# A minibinder for a putative protein synthesis inhibitor from Lawsonia intracellularis

Target, the putative inhibitor or possibly one domain of it: MINAISAITPVRPIDPYPQNILTNECIYLCELPRDPSTNTIPETIEEQTQQVMKNIEASLAASGLGFHHVTKVSITLVNPSNYKLVKRIYDHFFLGYNPECRFHAASMLREHSQIEVEVVAVKTNDPM

Starting binder, 94 residues: GMSEEERERRREIIKKLFELLQKIVKKLKERNKGEEGKIEKIDEDVVEFLEEMIDFPPEMLFFLFFSLLKKFRKVGIMTEEEFEEFEKEIEELQ

Predicted structure:
Amino acid sequence: MINAISAITPVRPIDPYPQNILTNECIYLCELPRDPSTNTIPETIEEQTQQVMKNIEASLAASGLGFHHVTKVSITLVNPSNYKLVKRIYDHFFLGYNPECRFHAASMLREHSQIEVEVVAVKTNDPM
Amino acid sequence: GMSEEERERRREIIKKLFELLQKIVKKLKERNKGEEGKIEKIDEDVVEFLEEMIDFPPEMLFFLFFSLLKKFRKVGIMTEEEFEEFEKEIEELQ
């Protein structure tokens, strides 16, 4: 007999951060650039940025949301010289939207990641 | 920026606060059921808290959380007794 509850709420075990909807109106996500198909982190910052943004997209979609619901983004880089490259890739995903975005630096990130991205998304956000 | 130790501590604080926040929000929405203005205020204040928290260091997170609870008390969403109970729970997390 299949457990119907597990079919309703697809679970994506990415890291120990709570990646849950905190109310029925908003969600907080923290994503690493781990490729879900290989469970590894790509080598280059370009690949990692693409992967972490895809991971965010997937997590938003699992909650019925999209990038247009995102109101705030925090991006942490190990190497600040990657700012322009990361921003260019990031902008491609948020084309047409302009959530508040802040960059931070860290000496290291989990699993030897070069980038980590946190987002807040709000279900009722309807950018004009 | 933050050291890895500070980032780890921040992640642990966030996990604890989110578990408590989910409990609080569920209780407050049930008690204020049918009062759409208060339900809407709960959601708005939680969103504001998340947006502030995302950029703050670990030592500020409990202060921000207390600020959220004080807002709930001020507008009558949370009772004084509930506030005192949750205040004690937060102090035990620190």
């Amino acid at each position: 007999m299949i457990n119907a509850i597990s079919a309703i709420t697809p679970v994506r075990p990415i890291d120990p951060y709570p990646q849950n909807i905190l109310t029925n109106e908003c969600i907080y996500l923290c994503e690493l650039p781990r490729d879900p198909s290989t469970n590894t982190i790509p080598e280059t910052i370009e690949e990692q940025t693409q992967q972490v943004m895809k991971n965010i997209e997937a997590s938003l979609a699992a909650s019925g949301l999209g990038f247009h619901h995102v109101t705030k983004v925090s991006i942490t880089l190990v190497n600040p010289s990657n700012y322009k490259l990361v921003k260019r890739i990031y902008d491609h995903f948020f084309l047409g939207y302009n959530p508040e975005c802040r960059f931070h630096a860290a000496s290291m990130l989990r699993e030897h990641s070069q980038i980590e991205v946190e987002v807040v998304a709000v279900k009722t956000n309807d950018p004009m | 920026g933050m050291s890895e130790e500070e980032r780890e501590r921040r992640r642990e604080i966030i996990k604890k606060l989110f578990e408590l926040l989910q409990k609080i929000v569920k209780k407050l929405k049930e008690r204020n059921k049918g009062e759409e203005g208060k339900i809407e205020k709960i959601d708005e204040d939680v969103v504001e808290f998340l947006e502030e928290m995302i950029d703050f260091p670990p030592e500020m997170l409990f202060f921000l959380f207390f600020s959220l609870l004080k807002k709930f008390r001020k507008v009558g969403i949370m009772t004084e007794e509930e506030f005192e109970e949750f205040e004690k729970e937060i102090e035990e997390l620190q």

## The site

The starting binder laid two helices against the target's strands and neighboring loops. Helix 1 reached the acidic target residues Glu116 and Glu118, the loop carrying Met108, Leu109 and Arg110, and the stretch from Tyr17 to Thr23. Helix 2 covered target Cys26, Lys72, Val120 and Val122, and both helices met target Tyr28.

All structures and outcomes described here are computed predictions, and none was verified by experiment. Each candidate carried mutations in the binder and was compared with the baseline, the best design up to that point.

## Helix 1 and the target surface beneath it

The first candidate carried p.Ile14Pro, replacing a helix 1 residue that only grazed target Tyr17 and Tyr28. It ranked far lower than the starting design, and no reliable bound arrangement emerged. Proline lacks the amide hydrogen needed for helical hydrogen bonding, so the likely cause was distortion of the helix, more than the loss of a faint contact.

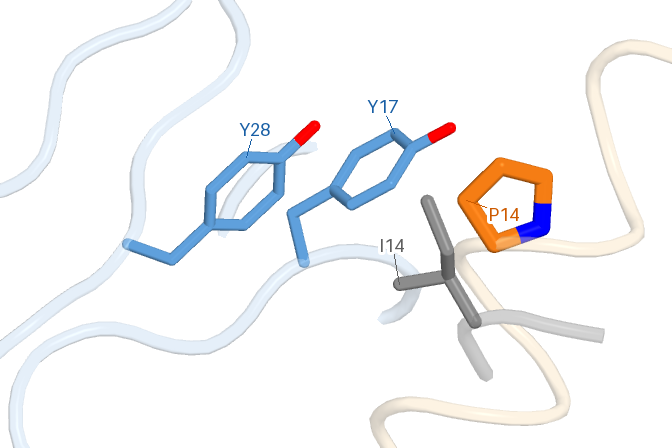
Mutation p.Ile14Pro near target Tyr17 and Tyr28, with the old side chain in gray, the new one in orange and target residues in blue. These views use one predicted model apiece and draw its polar contacts as dashes; the description keeps to bonds found in a majority of the models.

Binder Arg7, which lay against target Thr76 and Leu109 and formed a salt bridge with Glu116, was changed by p.Arg7Ser. The candidate was predicted to bind worse. Serine made no lasting contact, and a new backbone hydrogen bond between binder Met2 and target Ala105 did not compensate. The side chain was probably too short to reach the target.

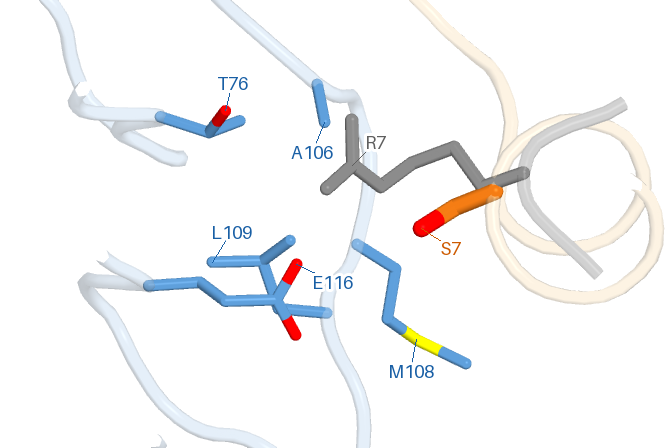
Mutation p.Arg7Ser with target Thr76, Leu109 and Glu116.

Next, p.Arg11Ile was paired with p.Leu21Val. Binder Arg11 had rested on target Tyr17 and Arg110, despite sharing the latter's charge, while binder Leu21 brushed target Leu22. Together the mutations were predicted to weaken binding greatly, leaving the binder's position uncertain. Both introduced beta-branched residues, which are less comfortable in helices, but their effects could not be separated.

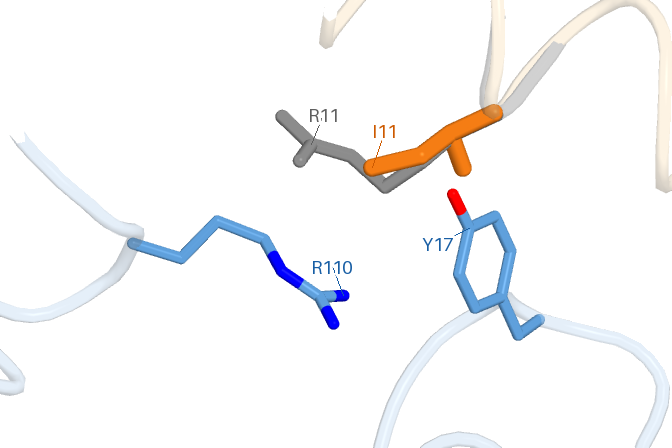
Mutation p.Arg11Ile, overlaid on the baseline's pose, beside target Tyr17 and Arg110.

## Helix 2 and the target's strands

Mutation p.Ile54Phe enlarged a helix 2 residue seated among target Tyr28, Lys72, Ser74, Glu118 and Val119. This candidate ranked lower. Phenylalanine kept those neighbors and added Val120, but binder Asp55 lost its hydrogen bond to target His104, and binder Arg7 left target Leu109. The rigid ring may have been too bulky, unsettling contacts around it.

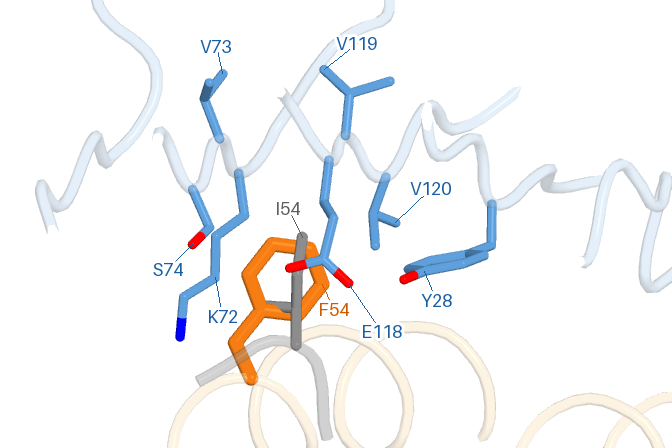
Mutation p.Ile54Phe among target Tyr28, Lys72, Ser74, Glu118 and Val120.

Another candidate combined p.Lys15Met with p.Asp43His. Binder Lys15 had made marginal contact with target Pro16, and binder Asp43 sat against the similarly charged target Glu25. Predicted binding was far worse, with no dependable placement on the target. Removing an acid from beside another acid would ordinarily seem favorable, so the contacts did not explain the result.

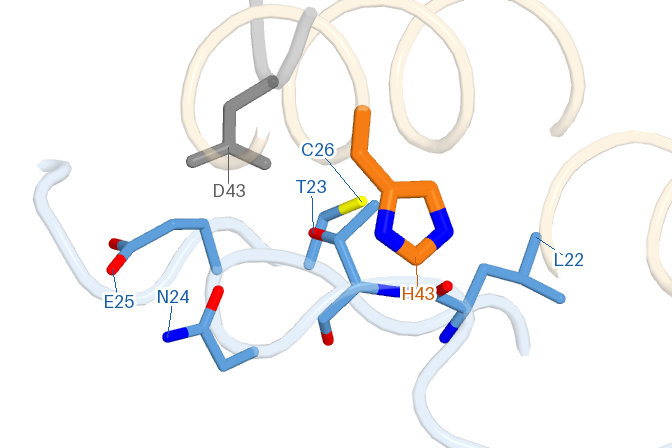
Mutation p.Asp43His, overlaid on the baseline's pose, near target Asn24, Glu25 and Cys26.

## The binder's N-terminal region and the loop around target Arg110

With p.Arg7Tyr, an aromatic residue replaced the arginine that touched target Thr76 and Leu109 and paired with Glu116. The candidate ranked higher and became the baseline. Tyrosine lay against target Met108, Leu109, Arg110 and Glu116, hydrogen bonding to Glu116 and to both the side chain and backbone of Arg110. Binder Met2 also settled against target Ala106 and made backbone hydrogen bonds with Ala105 and Ser107, although binder Phe18, Val46 and Leu50 each gave up some packing. Tyrosine probably supplied the reach that serine lacked, with a broad ring for the loop and a polar tip for the glutamate.

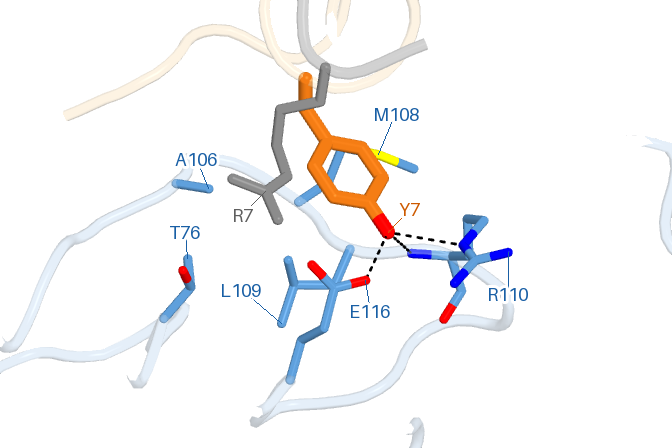
Mutation p.Arg7Tyr with target Met108, Leu109, Arg110 and Glu116.

The following candidate carried p.Tyr7Phe and p.Val46Glu. These removed the hydroxyl of binder Tyr7, the hydrogen-bonding partner of target Arg110 and Glu116, and put a charge where binder Val46 skimmed target Cys26. It ranked far lower and could not be placed with confidence. Lost hydrogen bonds or an acid at a nonpolar position could each have contributed.

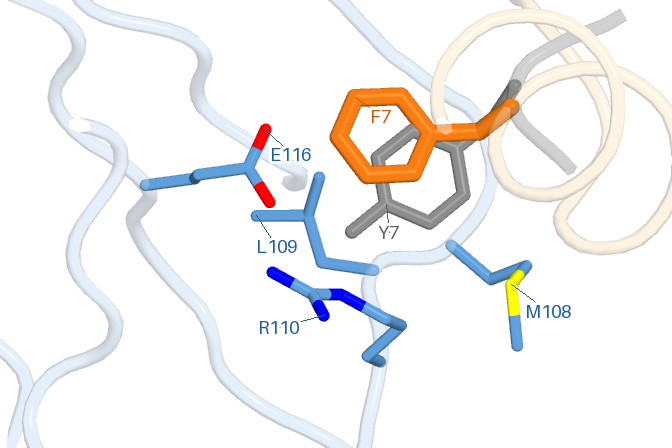
Mutation p.Tyr7Phe, overlaid on the baseline's pose, with target Met108, Leu109, Arg110 and Glu116.

Two tyrosines were introduced by p.Arg11Tyr and p.Phe18Tyr. In this baseline, binder Arg11 touched target Tyr17 and Cys30, lay near Arg110, hydrogen bonded to Tyr28 and formed a salt bridge with Glu118. Binder Phe18 rested on target Ile21 and Tyr28. The pair was predicted to weaken binding. Binder Tyr11 touched just target Arg110, and binder Tyr18 just target Tyr28. Binder Glu8 gained a salt bridge to target Arg110 and binder Ile14 gained packing on target Tyr28, but these apparently fell short. Losing the arginine's polar contacts was a plausible cause, though not an isolated one.

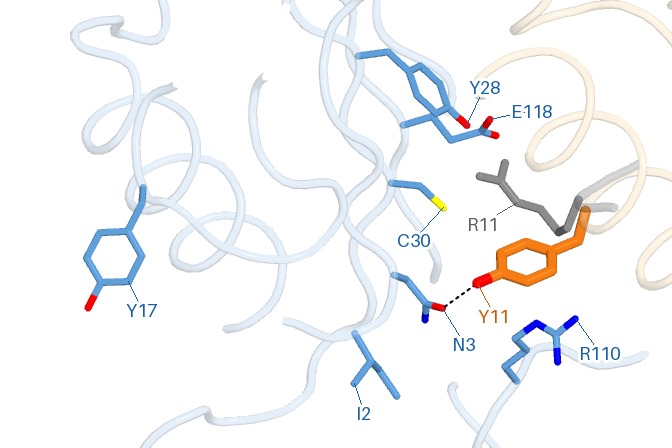
Mutation p.Arg11Tyr with target Tyr17, Tyr28, Cys30, Arg110 and Glu118.

Mutation p.Tyr7Phe then appeared with p.Met53Gly, which altered a helix 2 residue lying on target Tyr28. Binder Tyr7 again lost the hydroxyl that had engaged target Arg110 and Glu116. This candidate was predicted to bind far worse, and no convincing complex resulted. Both phenylalanine candidates were consistent with a role for the hydroxyl, but neither proved it, since glycine here also removed packing and could have loosened the helix.

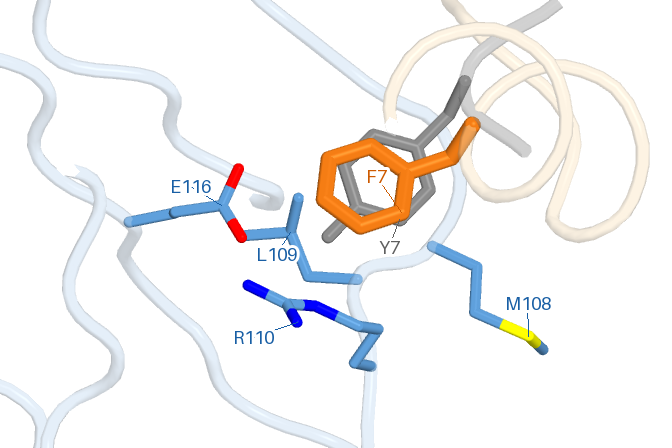
Mutation p.Tyr7Phe with target Met108, Leu109, Arg110 and Glu116.

Binder Glu4 leaned on target Met108 and shared a backbone hydrogen bond with Ser107, and p.Glu4Asp shortened it by one carbon. The ranking fell. Aspartate retained both contacts and even added a hydrogen bond to Ser107, so the contacts offered no clear explanation. Its weaker helix preference or smaller packing surface may have mattered.

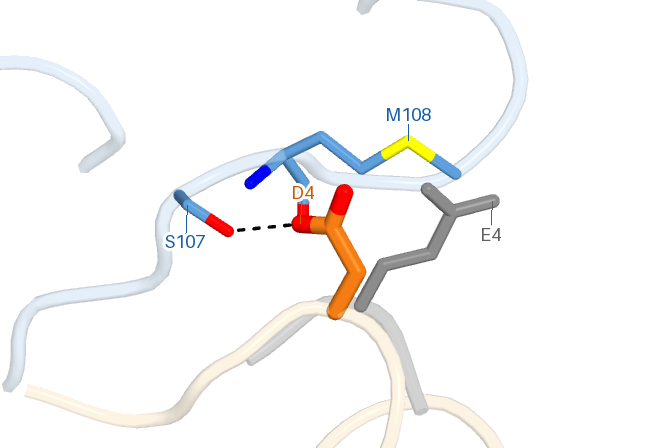
Mutation p.Glu4Asp beside target Ser107 and Met108.

The next candidate joined p.Met2Phe to p.Arg10Leu. Binder Met2 had touched target Ala106 and bonded backbone to backbone with Ala105 and Ser107, while binder Arg10 formed a salt bridge with target Glu118. It ranked far lower. Neither new residue held a contact, and the binder shifted, losing the backbone hydrogen bonds from binder Glu4 to target Ser107 and from binder Glu51 to target Lys72. Either mutation may have released an anchor for helix 1.

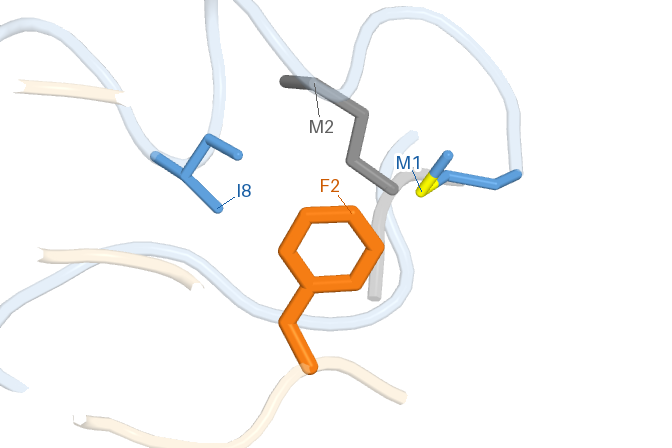
Mutation p.Met2Phe with target Met1 and Ile8, with the baseline binder overlaid on the candidate's pose.

## The surroundings of target Glu118 and the neighboring loop

Mutation p.Ile54Leu moved the branch point of the side chain nestled among target Tyr28, Lys72, Ser74, Glu118 and Val119. It was predicted to strengthen binding and was carried forward. Leucine traded Val119 for Val120 and kept the other neighbors. It suits helices better than isoleucine and probably fitted this spot without the bulk of phenylalanine.

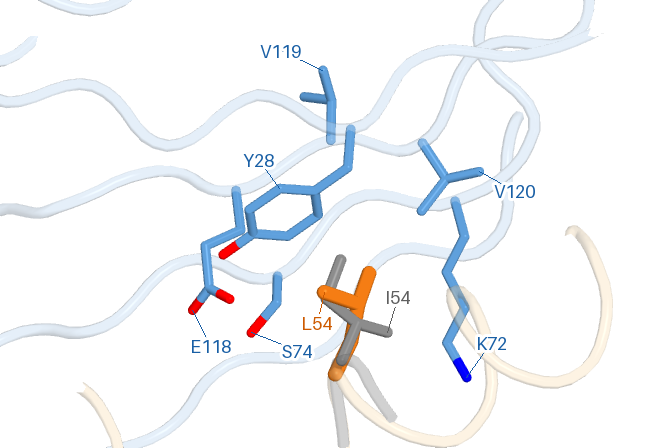
Mutation p.Ile54Leu among target Tyr28, Lys72, Ser74, Glu118, Val119 and Val120.

Then came p.Glu4Tyr with p.Glu40Arg. Binder Glu4 had contacted target Ser107 and Met108, whereas binder Glu40 had no persistent partner on the target. This candidate ranked higher, and both mutations entered the baseline. Binder Tyr4 preserved the earlier contacts and extended to target Leu109, while binder Arg40 stayed clear of the target. Broader coverage of the nonpolar loop residues would fit this result and the one for aspartate, but an effect of the charge reversal at position 40 could not be excluded.

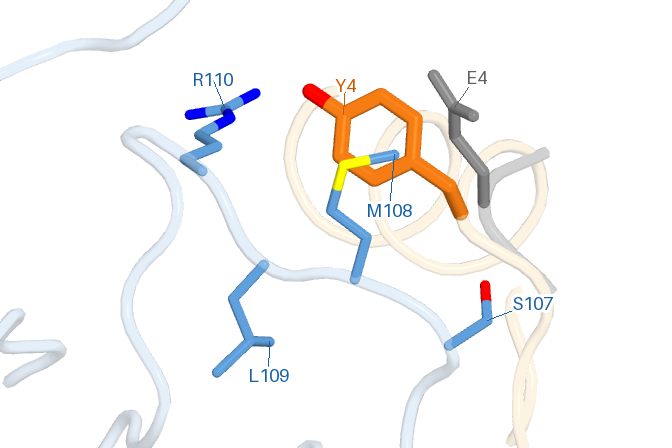
Mutation p.Glu4Tyr with target Ser107, Met108, Leu109 and Arg110.

In p.Leu54Met, an unbranched chain replaced the leucine touching target Tyr28, Lys72, Ser74, Glu118 and Val120. The ranking was essentially unchanged, so leucine stayed. Methionine additionally reached target Val73 and Val119, and binder Leu50 moved from target Val120 to Tyr28. The position seemed to accept either aliphatic shape, and touching more neighbors brought no evident benefit.

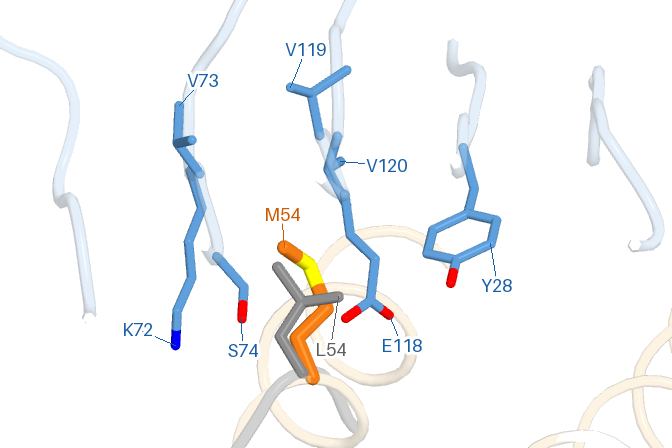
Mutation p.Leu54Met among target Tyr28, Lys72, Val73, Ser74, Glu118, Val119 and Val120.

Binder Arg10, the salt-bridge partner of target Glu118, was changed on its own by p.Arg10Ile. The candidate was predicted to bind far worse. Isoleucine made no stable contact, binder Met2 lost its hold on target Ala105 and Ala106, and binder Glu51 lost its backbone hydrogen bond to target Lys72. Along with the earlier leucine candidate, this suggested that the salt bridge helped position the whole binder and that a nonpolar residue could not stand in for it.

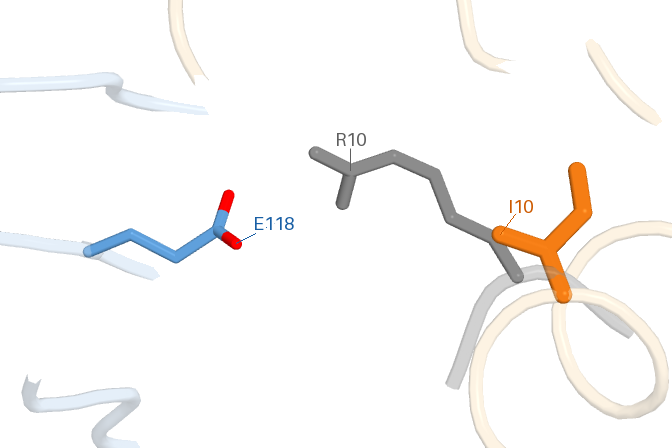
Mutation p.Arg10Ile opposite target Glu118.

## Farther along helix 1

Mutations p.Phe18Leu and p.Lys27Tyr were made together. By this stage binder Phe18 rested on target Tyr28, and binder Lys27 had no regular target contact. The combination was predicted to bind better and became the baseline. Binder Leu18 touched target Ile21 as well as Tyr28, while binder Tyr27 did not engage the target. The smaller leucine may have fitted this spot more easily than an aromatic ring, although Tyr27 could have acted through the binder's own fold.

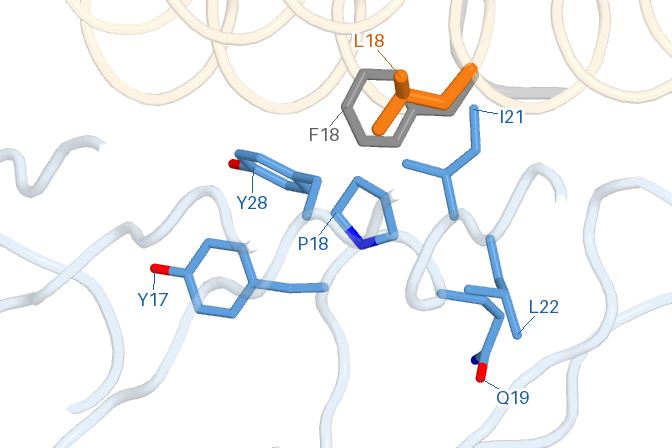
Mutation p.Phe18Leu with target Pro18, Ile21, Leu22 and Tyr28.

A further candidate paired p.Lys26Glu with p.Val46Ser. Binder Lys26 had no sustained contact with the target, and binder Val46 lightly touched target Cys26. It ranked far lower, without a trustworthy binding pose. Such sparse contacts did not explain the drop. Both candidates that made position 46 polar fared badly, hinting at a role in packing the binder itself, but each carried a second mutation.

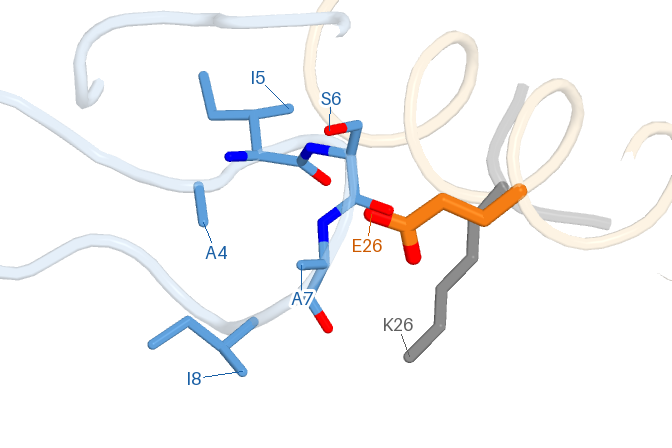
Mutation p.Lys26Glu, overlaid on the baseline's pose, with target Ala4 through Ile8.

Mutation p.Lys26Leu changed the same non-contacting lysine alone. Predicted binding stayed about the same, and the baseline was retained. Leucine also found no steady target partner. The positive charge therefore seemed dispensable, though this did not show whether glutamate would have been tolerated by itself.

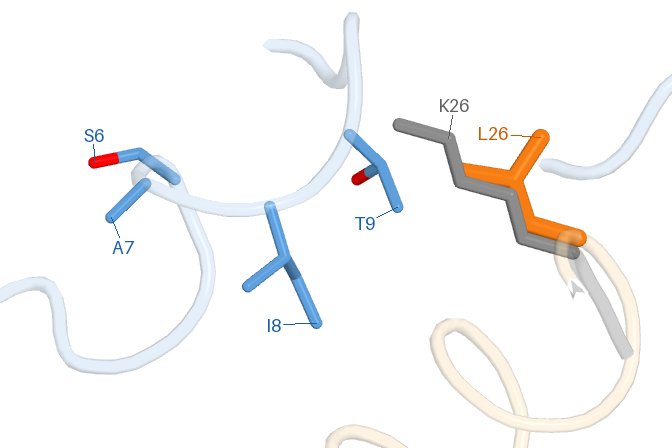
Mutation p.Lys26Leu with target Ser6, Ala7, Ile8 and Thr9.

## The complete interface

The best design overall: GMSYEEYERRREIIKKLLELLQKIVKYLKERNKGEEGKIRKIDEDVVEFLEEMLDFPPEMLFFLFFSLLKKFRKVGIMTEEEFEEFEKEIEELQ

It carried p.Glu4Tyr, p.Arg7Tyr, p.Phe18Leu, p.Lys27Tyr, p.Glu40Arg and p.Ile54Leu. It ranked far higher than the starting design, and its interface was predicted with confidence.

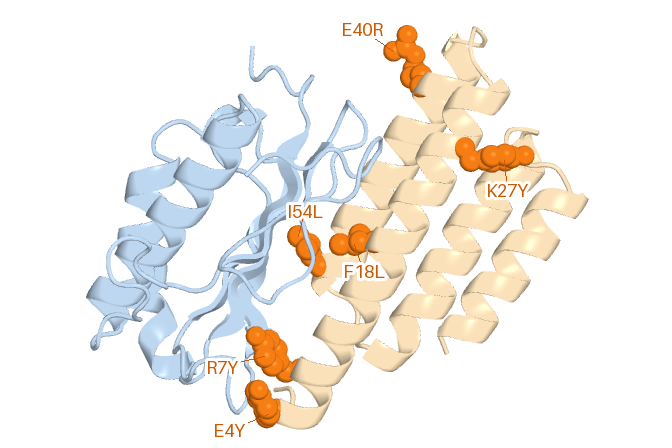
The final complex, with the target in pale blue, the binder in pale orange and side chains that differ from the start as orange spheres.

On helix 1, the predictions favored tyrosine at binder position 7, packed against target Leu109 and Arg110 and hydrogen bonded to Glu116, and arginine at position 10, paired with target Glu118. With less certainty, because the mutations came in pairs, they favored Arg11 reaching target Tyr28 and Glu118, Tyr4 covering target Met108 and Leu109, and Leu18 against target Ile21 and Tyr28. The backbone of binder Met2 held the target loop at Ala105 and Ser107.

On helix 2, they favored leucine, or about equally methionine, at position 54, between target Tyr28, Lys72 and Val120. Binder Val47, Leu50 and Met53 completed the nonpolar face. Binder Glu51 bonded to target Thr71 and Lys72, and binder Asp55 to target Lys72, Arg102 and His104, although neither was varied.

The predictions disfavored proline within helix 1, aspartate at position 4, serine at 7, a nonpolar residue at 10 and phenylalanine at 54. They also suggested caution about removing the Tyr7 hydroxyl or making Val46 polar. Overall, they favored a binder that met this target's acidic strand residues with long polar side chains and covered its nonpolar surface with closely fitting ones.